Target, a RelE/StbE-family mRNA interferase toxin from Candidatus Shapirobacteria: MKVIFDTKFRKIIKKRFPKSSMVRYQFTNRLKMFIDDPKNDVLKCHKLTGKMAGLNAMSVNGDVRAIYYMKCEDVACFIDIGTHNQVYGK

Starting nanobody: QVQLQESGGGLVQAGGSLRLSCAASGSTDDIFFMGWYRQAPGKQREFVAISLEGSTQYAGSVKGRFTISRDNAKNTVYLQMNSLEPEDTAVYYCNVLSLLGEYWGQGTQVTVSA

Folding the sequences together gives this model.
């Protein structure tokens, strides 16, 4: 799986989760797992519904989710990262 | 854009050591990981080692013999290869994932003679 990062995602992750933060470390490890196999059960990758139809969620930790869409069969584009309320409360 | 410069490959006898370097330059903000892959003649490219923030991972075939390290100030990753075997003969590729995308080096040849 190849990954790319939307411009909005780049701004959000720098603001919410600075380079040295625990969430940045957790995301980096989960991102490696996702690249190796997005079907890994730890990631809990799933399609979203309703207003977020066409998007997917990847678990970063118990509360934090990363949101992506499939640009094509083997390319995922990450667009948002945050706590459950930050990503779903819109 | 990120540019990668690899160095340190060469010819060495079995049991010997080599140290590979890969320096990243350009837009090097927010590198997630840096690592090494290798490709032997007639084989697929295979994982060797990766440096993540706070951890490292190794292929089983190199664990205990190879050590990856990273100098964040220089955006440089190193691969110390000890107890080299003829089966380690390959082109070694640097790999970087950043917020701007994935990047690969041109590769450096490592040849281990019996």
């Amino acid at each position: 799986m190849k990954v790319i990062f939307d411009t909005k995602f780049r701004k959000i992750i720098k603001k919410r989760f600075p380079k040295s933060s625990m969430v940045r470390y957790q995301f980096t490890n989960r991102l490696k797992m996702f690249i190796d196999d997005p079907k890994n059960d730890v990631l809990k990758c799933h399609k979203l519904t309703g207003k977020m139809a066409g998007l997917n969620a990847m678990s970063v930790n118990g509360d934090v989710r990363a949101i992506y869409y499939m640009k094509c069969e083997d390319v995922a584009c990450f667009i948002d990262i945050g706590t459950h309320n930050q990503v779903y409360g819109k | 854009q990120v540019q990668l410069q690899e160095s340190g490959g060469g010819l060495v006898q079995a049991g010997g050591s080599l140290r590979l370097s890969c320096a990243a330059s350009g837009s090097t903000d927010d590198i997630f990981f840096m690592g090494w892959y290798r490709q032997a003649p007639g084989k697929q490219r295979e994982f060797v080692a990766i440096s993540l923030e706070g951890s490292t991972q190794y292929a089983g075939s190199v664990k205990g013999r190879f050590t990856i390290s990273r100098d964040n100030a220089k955006n440089t990753v190193y691969l110390q290869m000890n107890s080299l075997e003829p089966e380690d003969t390959a082109v070694y590729y640097c790999n970087v994932l950043s917020l701007l995308g994935e990047y690969w080096g041109q590769g450096t040849q490592v040849t281990v003679s019996a």

The site is mostly helical, with hydrophobic target residues such as Phe5, Phe9 and Leu31 alongside basic Arg10, Lys14, Arg24 and Lys32. No experiment stands behind these structures or binding outcomes; all are predictions. Numbering is sequential along each chain. Swaps name binder residues, and their contact partners belong to the target.

## Mutant 1

Glu53 in CDR2 rests against target Tyr25. What does Glu53→Asn do to binding?

Predicted binding strengthens, making this the baseline. Asn53 keeps that contact, reaches Thr28, and hydrogen-bonds to Asn29 and the Tyr25 backbone. A short, neutral amide appears to suit these partners.

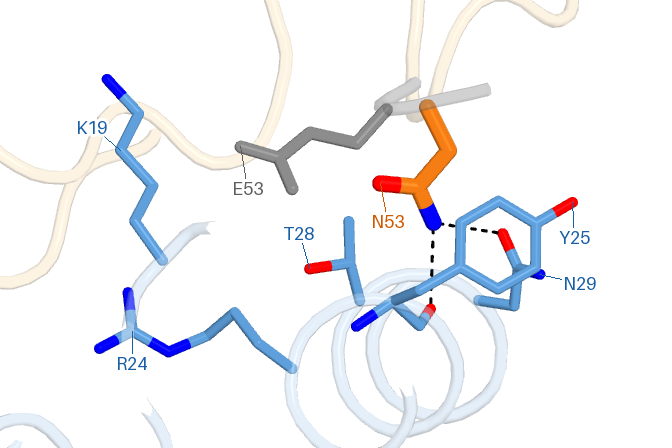
Glu53→Asn, old side chain gray and new orange, with target residues including Tyr25, Thr28 and Asn29 in blue. Dashes in these pictures mark polar contacts in a single prediction; the description keeps to bonds found in a majority of the models.

## Mutant 2

Phe33 in CDR1 contacts target Lys32 and Ile35. How does Phe33→Trp compare with the baseline?

Predicted affinity is similar, so the baseline stands. The larger ring also reaches Leu31, without evident benefit.

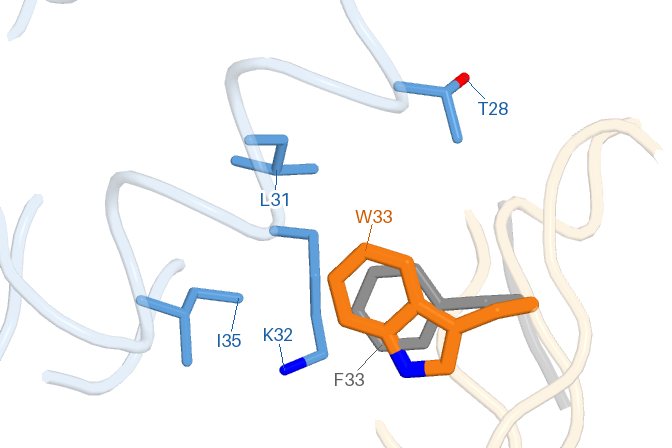
Phe33→Trp with target Leu31, Lys32 and Ile35.

## Mutant 3

Asp30 in CDR1 forms salt bridges with target Lys14 and Arg24. Is Asp30→Leu worth keeping?

No, predicted binding declines. Leucine touches Arg24 but cannot pair with its charge, and binder Asn53 loses its hydrogen bonds. Binder Asp29 picks up Lys14, apparently without compensating fully.

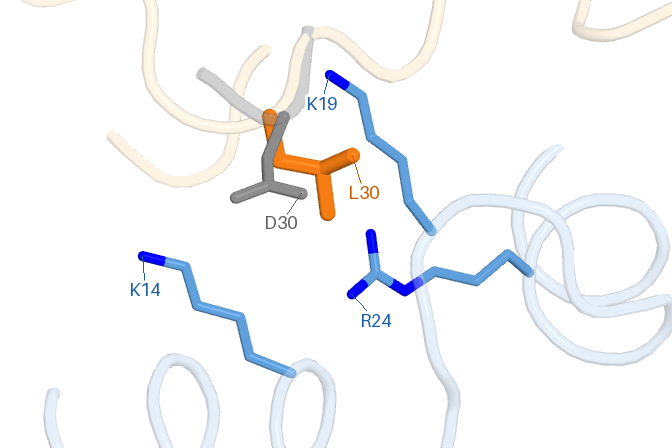
Asp30→Leu with target Lys14, Lys19 and Arg24.

## Mutant 4

Ile50 in CDR2 lies against target Lys32. Is Ile50→Leu a help, a hindrance or neither?

Neither, by prediction, so isoleucine stays. Leucine, equally large and nonpolar, makes the same contact.

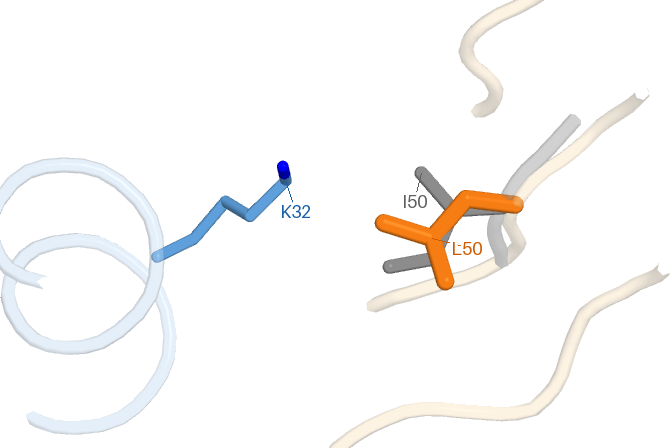
Ile50→Leu with target Lys32.

## Mutant 5

Leu99 in CDR3 nestles among target Phe5, Phe9, Arg10, Ile13 and Lys14. What is the impact of Leu99→Pro?

Predicted binding drops sharply, and no reliable complex emerges. Proline probably fills this patch poorly while constraining the loop's backbone.

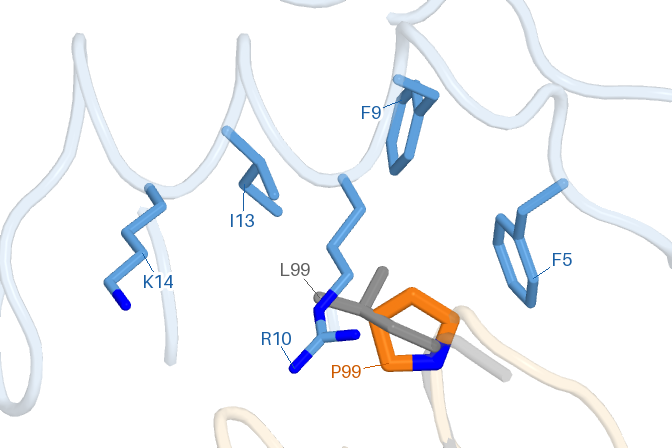
Leu99→Pro with target Phe5, Phe9, Arg10 and Ile13.

## Mutant 6

Asn53 hydrogen-bonds to target Tyr25 and Asn29. How does Asn53→Tyr measure up?

Its predicted affinity falls short of the baseline. The ring still meets Tyr25 and Thr28, but the hydrogen bonds vanish, suggesting that packing cannot replace them.

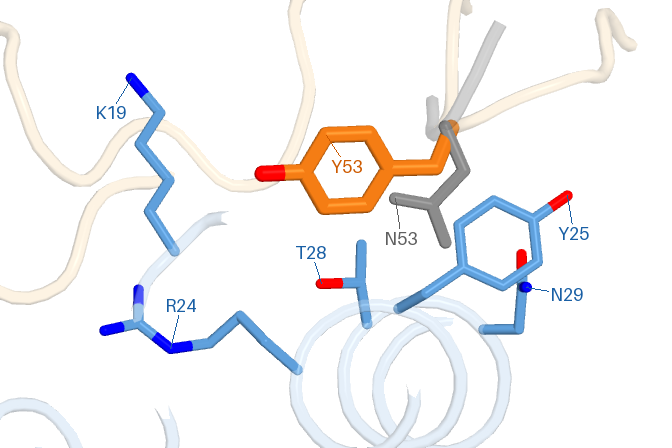
Asn53→Tyr with target Tyr25, Thr28 and Asn29.

## Mutant 7

Phe32 in CDR1 contacts target Phe5, Phe27, Thr28 and Leu31; Leu52 in CDR2 meets Thr28 and Lys32; Ser98 in CDR3 grazes Phe5. Should Phe32→Ile, Leu52→Ile and Ser98→Gly be adopted?

No, predicted binding declines steeply. Ile32 misses Phe27, and binder Leu99 loses Phe9, while positions 52 and 98 keep their partners. The missing ring or a glycine-loosened loop could be responsible.

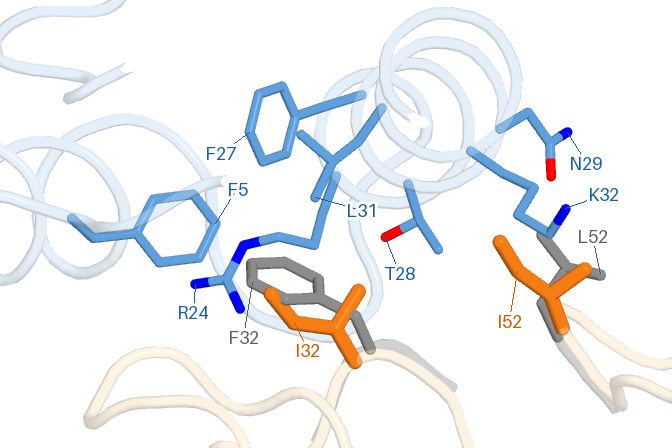
Phe32→Ile and Leu52→Ile with target Phe5, Phe27, Thr28 and Lys32.

## Mutant 8

Ile50 and Leu52 share target Lys32, while Leu97 in CDR3 contacts Val3 and Leu31. Do Ile50→Leu, Leu52→Ile and Leu97→Tyr help or hinder?

Together they help predicted binding and become the baseline. Positions 50 and 52 keep their partners. Tyr97 meets Ile35 and hydrogen-bonds to the Val3 backbone, and binder Asp29 gains a backbone hydrogen bond with Lys19. These bonds may contribute, but no single swap can be credited.

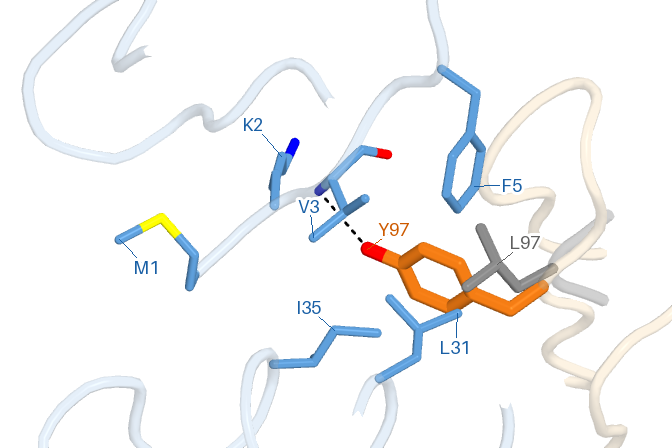
Leu97→Tyr with target Val3, Leu31 and Ile35.

## Mutant 9

Asn53 bonds to target Tyr25 and Asn29, Leu99 occupies the Phe9 patch, and CDR3's Leu100 and Glu102 meet Arg10 and, faintly, Lys2. What follows from Asn53→Ser, Leu99→Tyr, Leu100→Ala and Glu102→Leu?

Predicted binding weakens greatly, leaving no trustworthy pose. Positions 53 and 99, already sensitive to single swaps, are the likeliest causes.

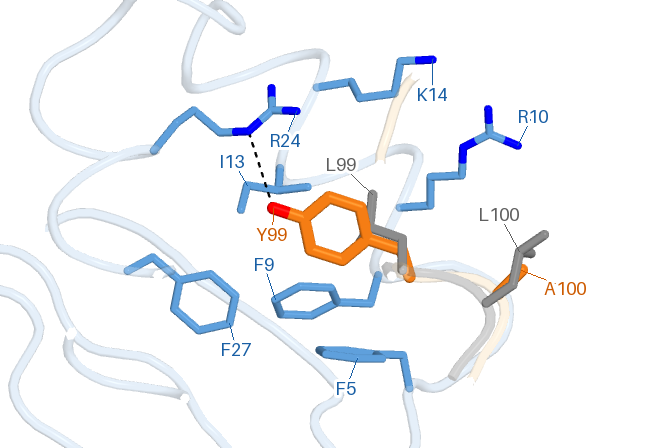
Leu99→Tyr and Leu100→Ala with target Phe9, Arg10 and Ile13.

## Mutant 10

Asp30 pairs with target Lys14 and Arg24, Phe32 meets Phe27, Leu50 touches Lys32, and Asn53 bonds to Asn29. How does a mutant with Asp30→Ser, Phe32→Asn, Leu50→Asp and Asn53→Gln compare?

It falls far below the baseline in predicted affinity and cannot be placed reliably. Removing a paired charge and nonpolar surfaces while lengthening the amide probably disrupts several contacts at once.

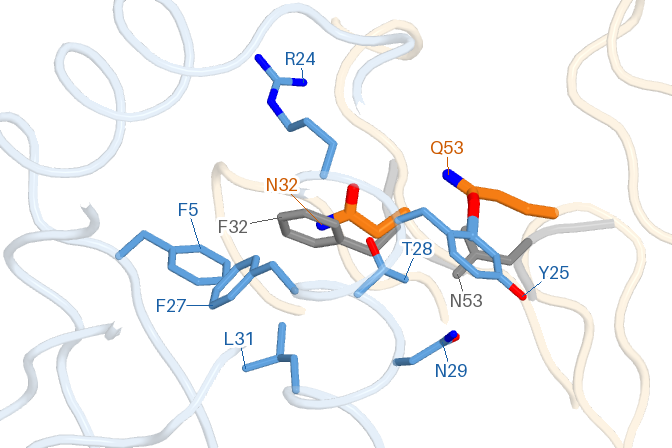
Phe32→Asn and Asn53→Gln with target Tyr25, Phe27 and Asn29.

## Mutant 11

Phe33 contacts target Lys32 and Ile35, Leu100 meets Arg10, and Glu102 brushes Lys2. Are Phe33→Trp, Leu100→Ala and Glu102→Gly worth keeping?

Not especially; predicted binding barely changes, and the baseline stays. Trp33 adds Leu31, Ala100 releases Arg10, and Gly102 skims Val3. Target Lys14 switches from binder Asp30 to Asp29. Gains and losses may be minor or may cancel.

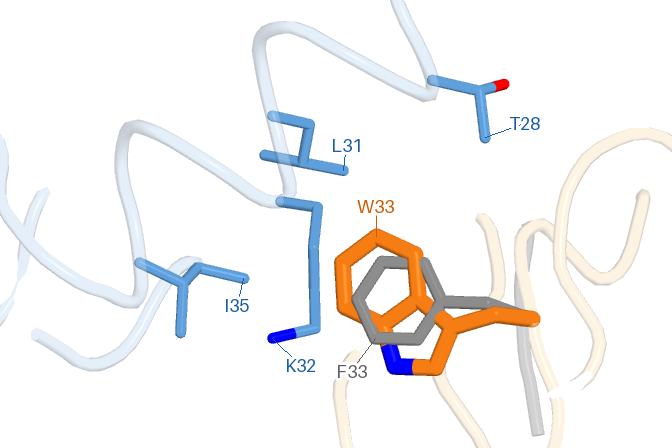
Phe33→Trp with target Leu31, Lys32 and Ile35.

## Mutant 12

Asp29 in CDR1 and Tyr97 hydrogen-bond to target Lys19 and Val3, respectively, and Ser98 grazes Phe5. What is the verdict on Asp29→Trp, Tyr97→Met and Ser98→Gln?

A major hindrance to predicted binding, with no dependable pose. Replacing an acid with a bulky ring near basic residues may hurt, but the swaps cannot be separated.

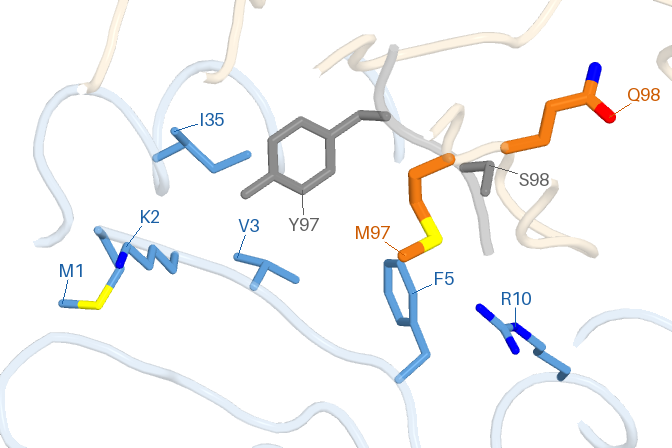
Tyr97→Met and Ser98→Gln with target Val3, Phe5 and Ile35.

## Mutant 13

Ile52 contacts target Thr28 and Lys32, Asn53 bonds to Tyr25 and Asn29, and Tyr97 bonds to Val3. How do Ile52→Leu, Asn53→Ile and Tyr97→Leu affect binding?

Computed binding strength falls sharply. Leu52 only brushes the target, Ile53 retains just Tyr25 packing, and Leu97 touches Val3. Both leucines served in earlier baselines, so suspicion falls on losing Asn53's hydrogen bonds.

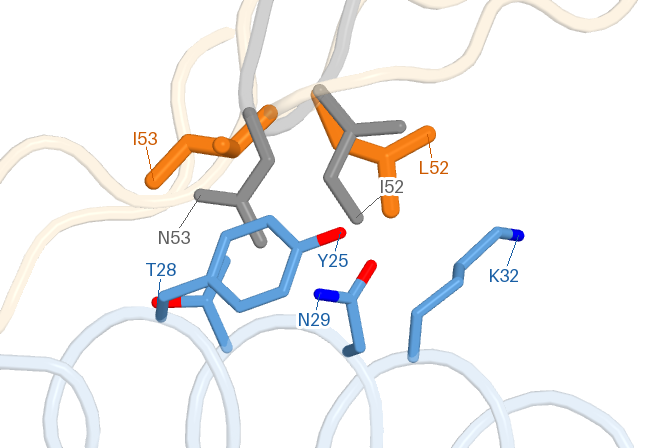
Asn53→Ile and Ile52→Leu with target Tyr25, Asn29 and Lys32.

## Mutant 14

The binder's own Thr28, in CDR1, has no lasting partner. Phe33 and Tyr97 share target Ile35, Tyr97 bonds to Val3, and Leu100 meets Arg10. How do Thr28→Val, Phe33→Trp, Tyr97→Leu and Leu100→Ala fare together?

They outperform the baseline in predicted affinity and are all carried forward. Trp33 and Leu97 reach Leu31, Ala100 grazes Arg10, and Val28 stays unengaged. Binder Asp29 forms salt bridges with Arg10 and Lys14, while Asp30 gives up Lys14. The new charge pairing and packing may explain the gain, though no swap is isolated.

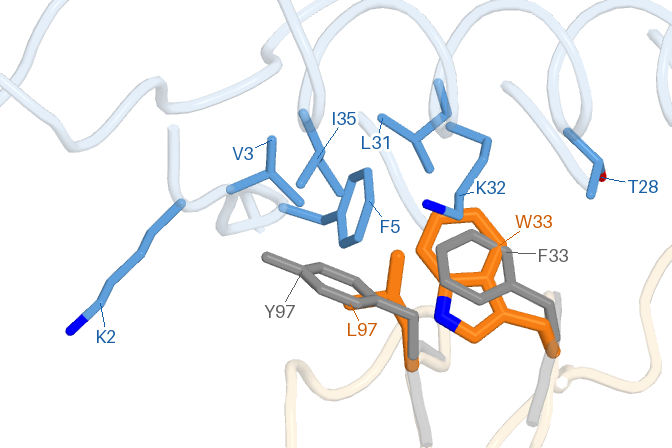
Phe33→Trp and Tyr97→Leu with target Val3, Leu31 and Ile35.

## Mutant 15

Val28 lacks a steady partner, Phe32 spans target Phe5, Phe27, Thr28 and Leu31, Leu50 touches Lys32, and Asn53 bonds to Tyr25 and Asn29. Should Val28→Thr, Phe32→Leu, Leu50→Ile and Asn53→Leu be kept?

No, predicted binding is far weaker. Leu32 retains only Phe5, Leu53 makes glancing contacts, and binder Asp29 loses its salt bridges. Losing the ring and the amide probably matters most.

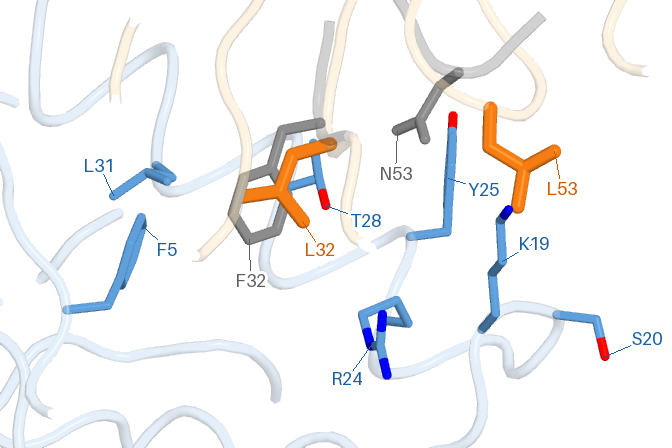
Phe32→Leu and Asn53→Leu with target Phe5, Tyr25 and Leu31.

## Mutant 16

Leu99 sits in the target's Phe9 patch, with a backbone hydrogen bond to Arg10. Does Leu99→Trp help, hinder or neither?

It strongly hinders predicted binding. Tryptophan stays on the patch but loses that bond and the Lys14 contact, and binder Asp29 also releases Lys14. The ring is probably too bulky to seat well.

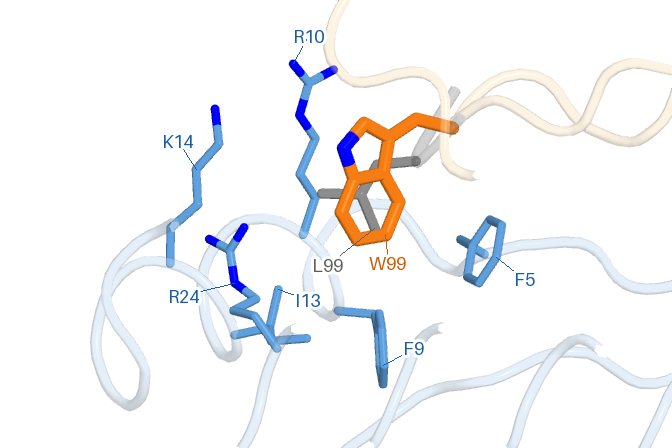
Leu99→Trp with target Phe9, Arg10, Ile13 and Lys14.

## Mutant 17

Leu97 leans on target Val3 and Leu31. What is the effect of Leu97→Ser?

Predicted binding decreases greatly. Serine holds no lasting contact and seems too small and polar for this hydrophobic surface.

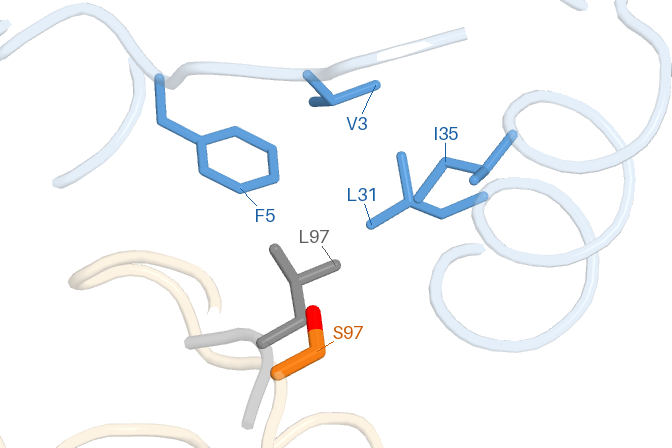
Leu97→Ser with target Val3 and Leu31.

## What the target favors

Mutant 14 is the best overall, with predicted binding far better than the starting design's: QVQLQESGGGLVQAGGSLRLSCAASGSVDDIFWMGWYRQAPGKQREFVALSINGSTQYAGSVKGRFTISRDNAKNTVYLQMNSLEPEDTAVYYCNVLSLAGEYWGQGTQVTVSA

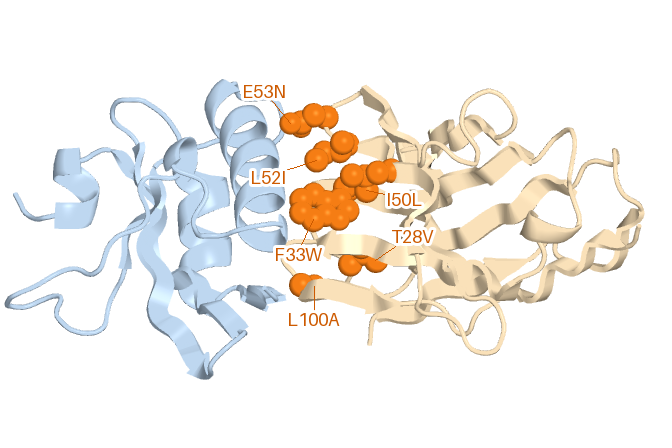
The final complex, target pale blue and binder pale orange, with side chains changed from the start as orange spheres.

The predictions favor a hydrophobic core on the binder: aromatic Phe32 against target Phe5, Phe27 and Leu31, medium-sized Leu99 against Phe9 and Ile13, and leucine or tyrosine at 97 beside Val3. Around it, they favor Asn53 for hydrogen bonds to target Tyr25 and Asn29, and acids at binder positions 29 and 30 facing Arg10, Lys14 and Arg24. Binder positions 33 and 50 tolerate similar side chains, and 100 accepts alanine.

They disfavor proline or tryptophan at 99, serine at 97, leucine at 30 and tyrosine at 53. Combined swaps also suggest avoiding other replacements for Asn53 and any loss of the Phe32 ring.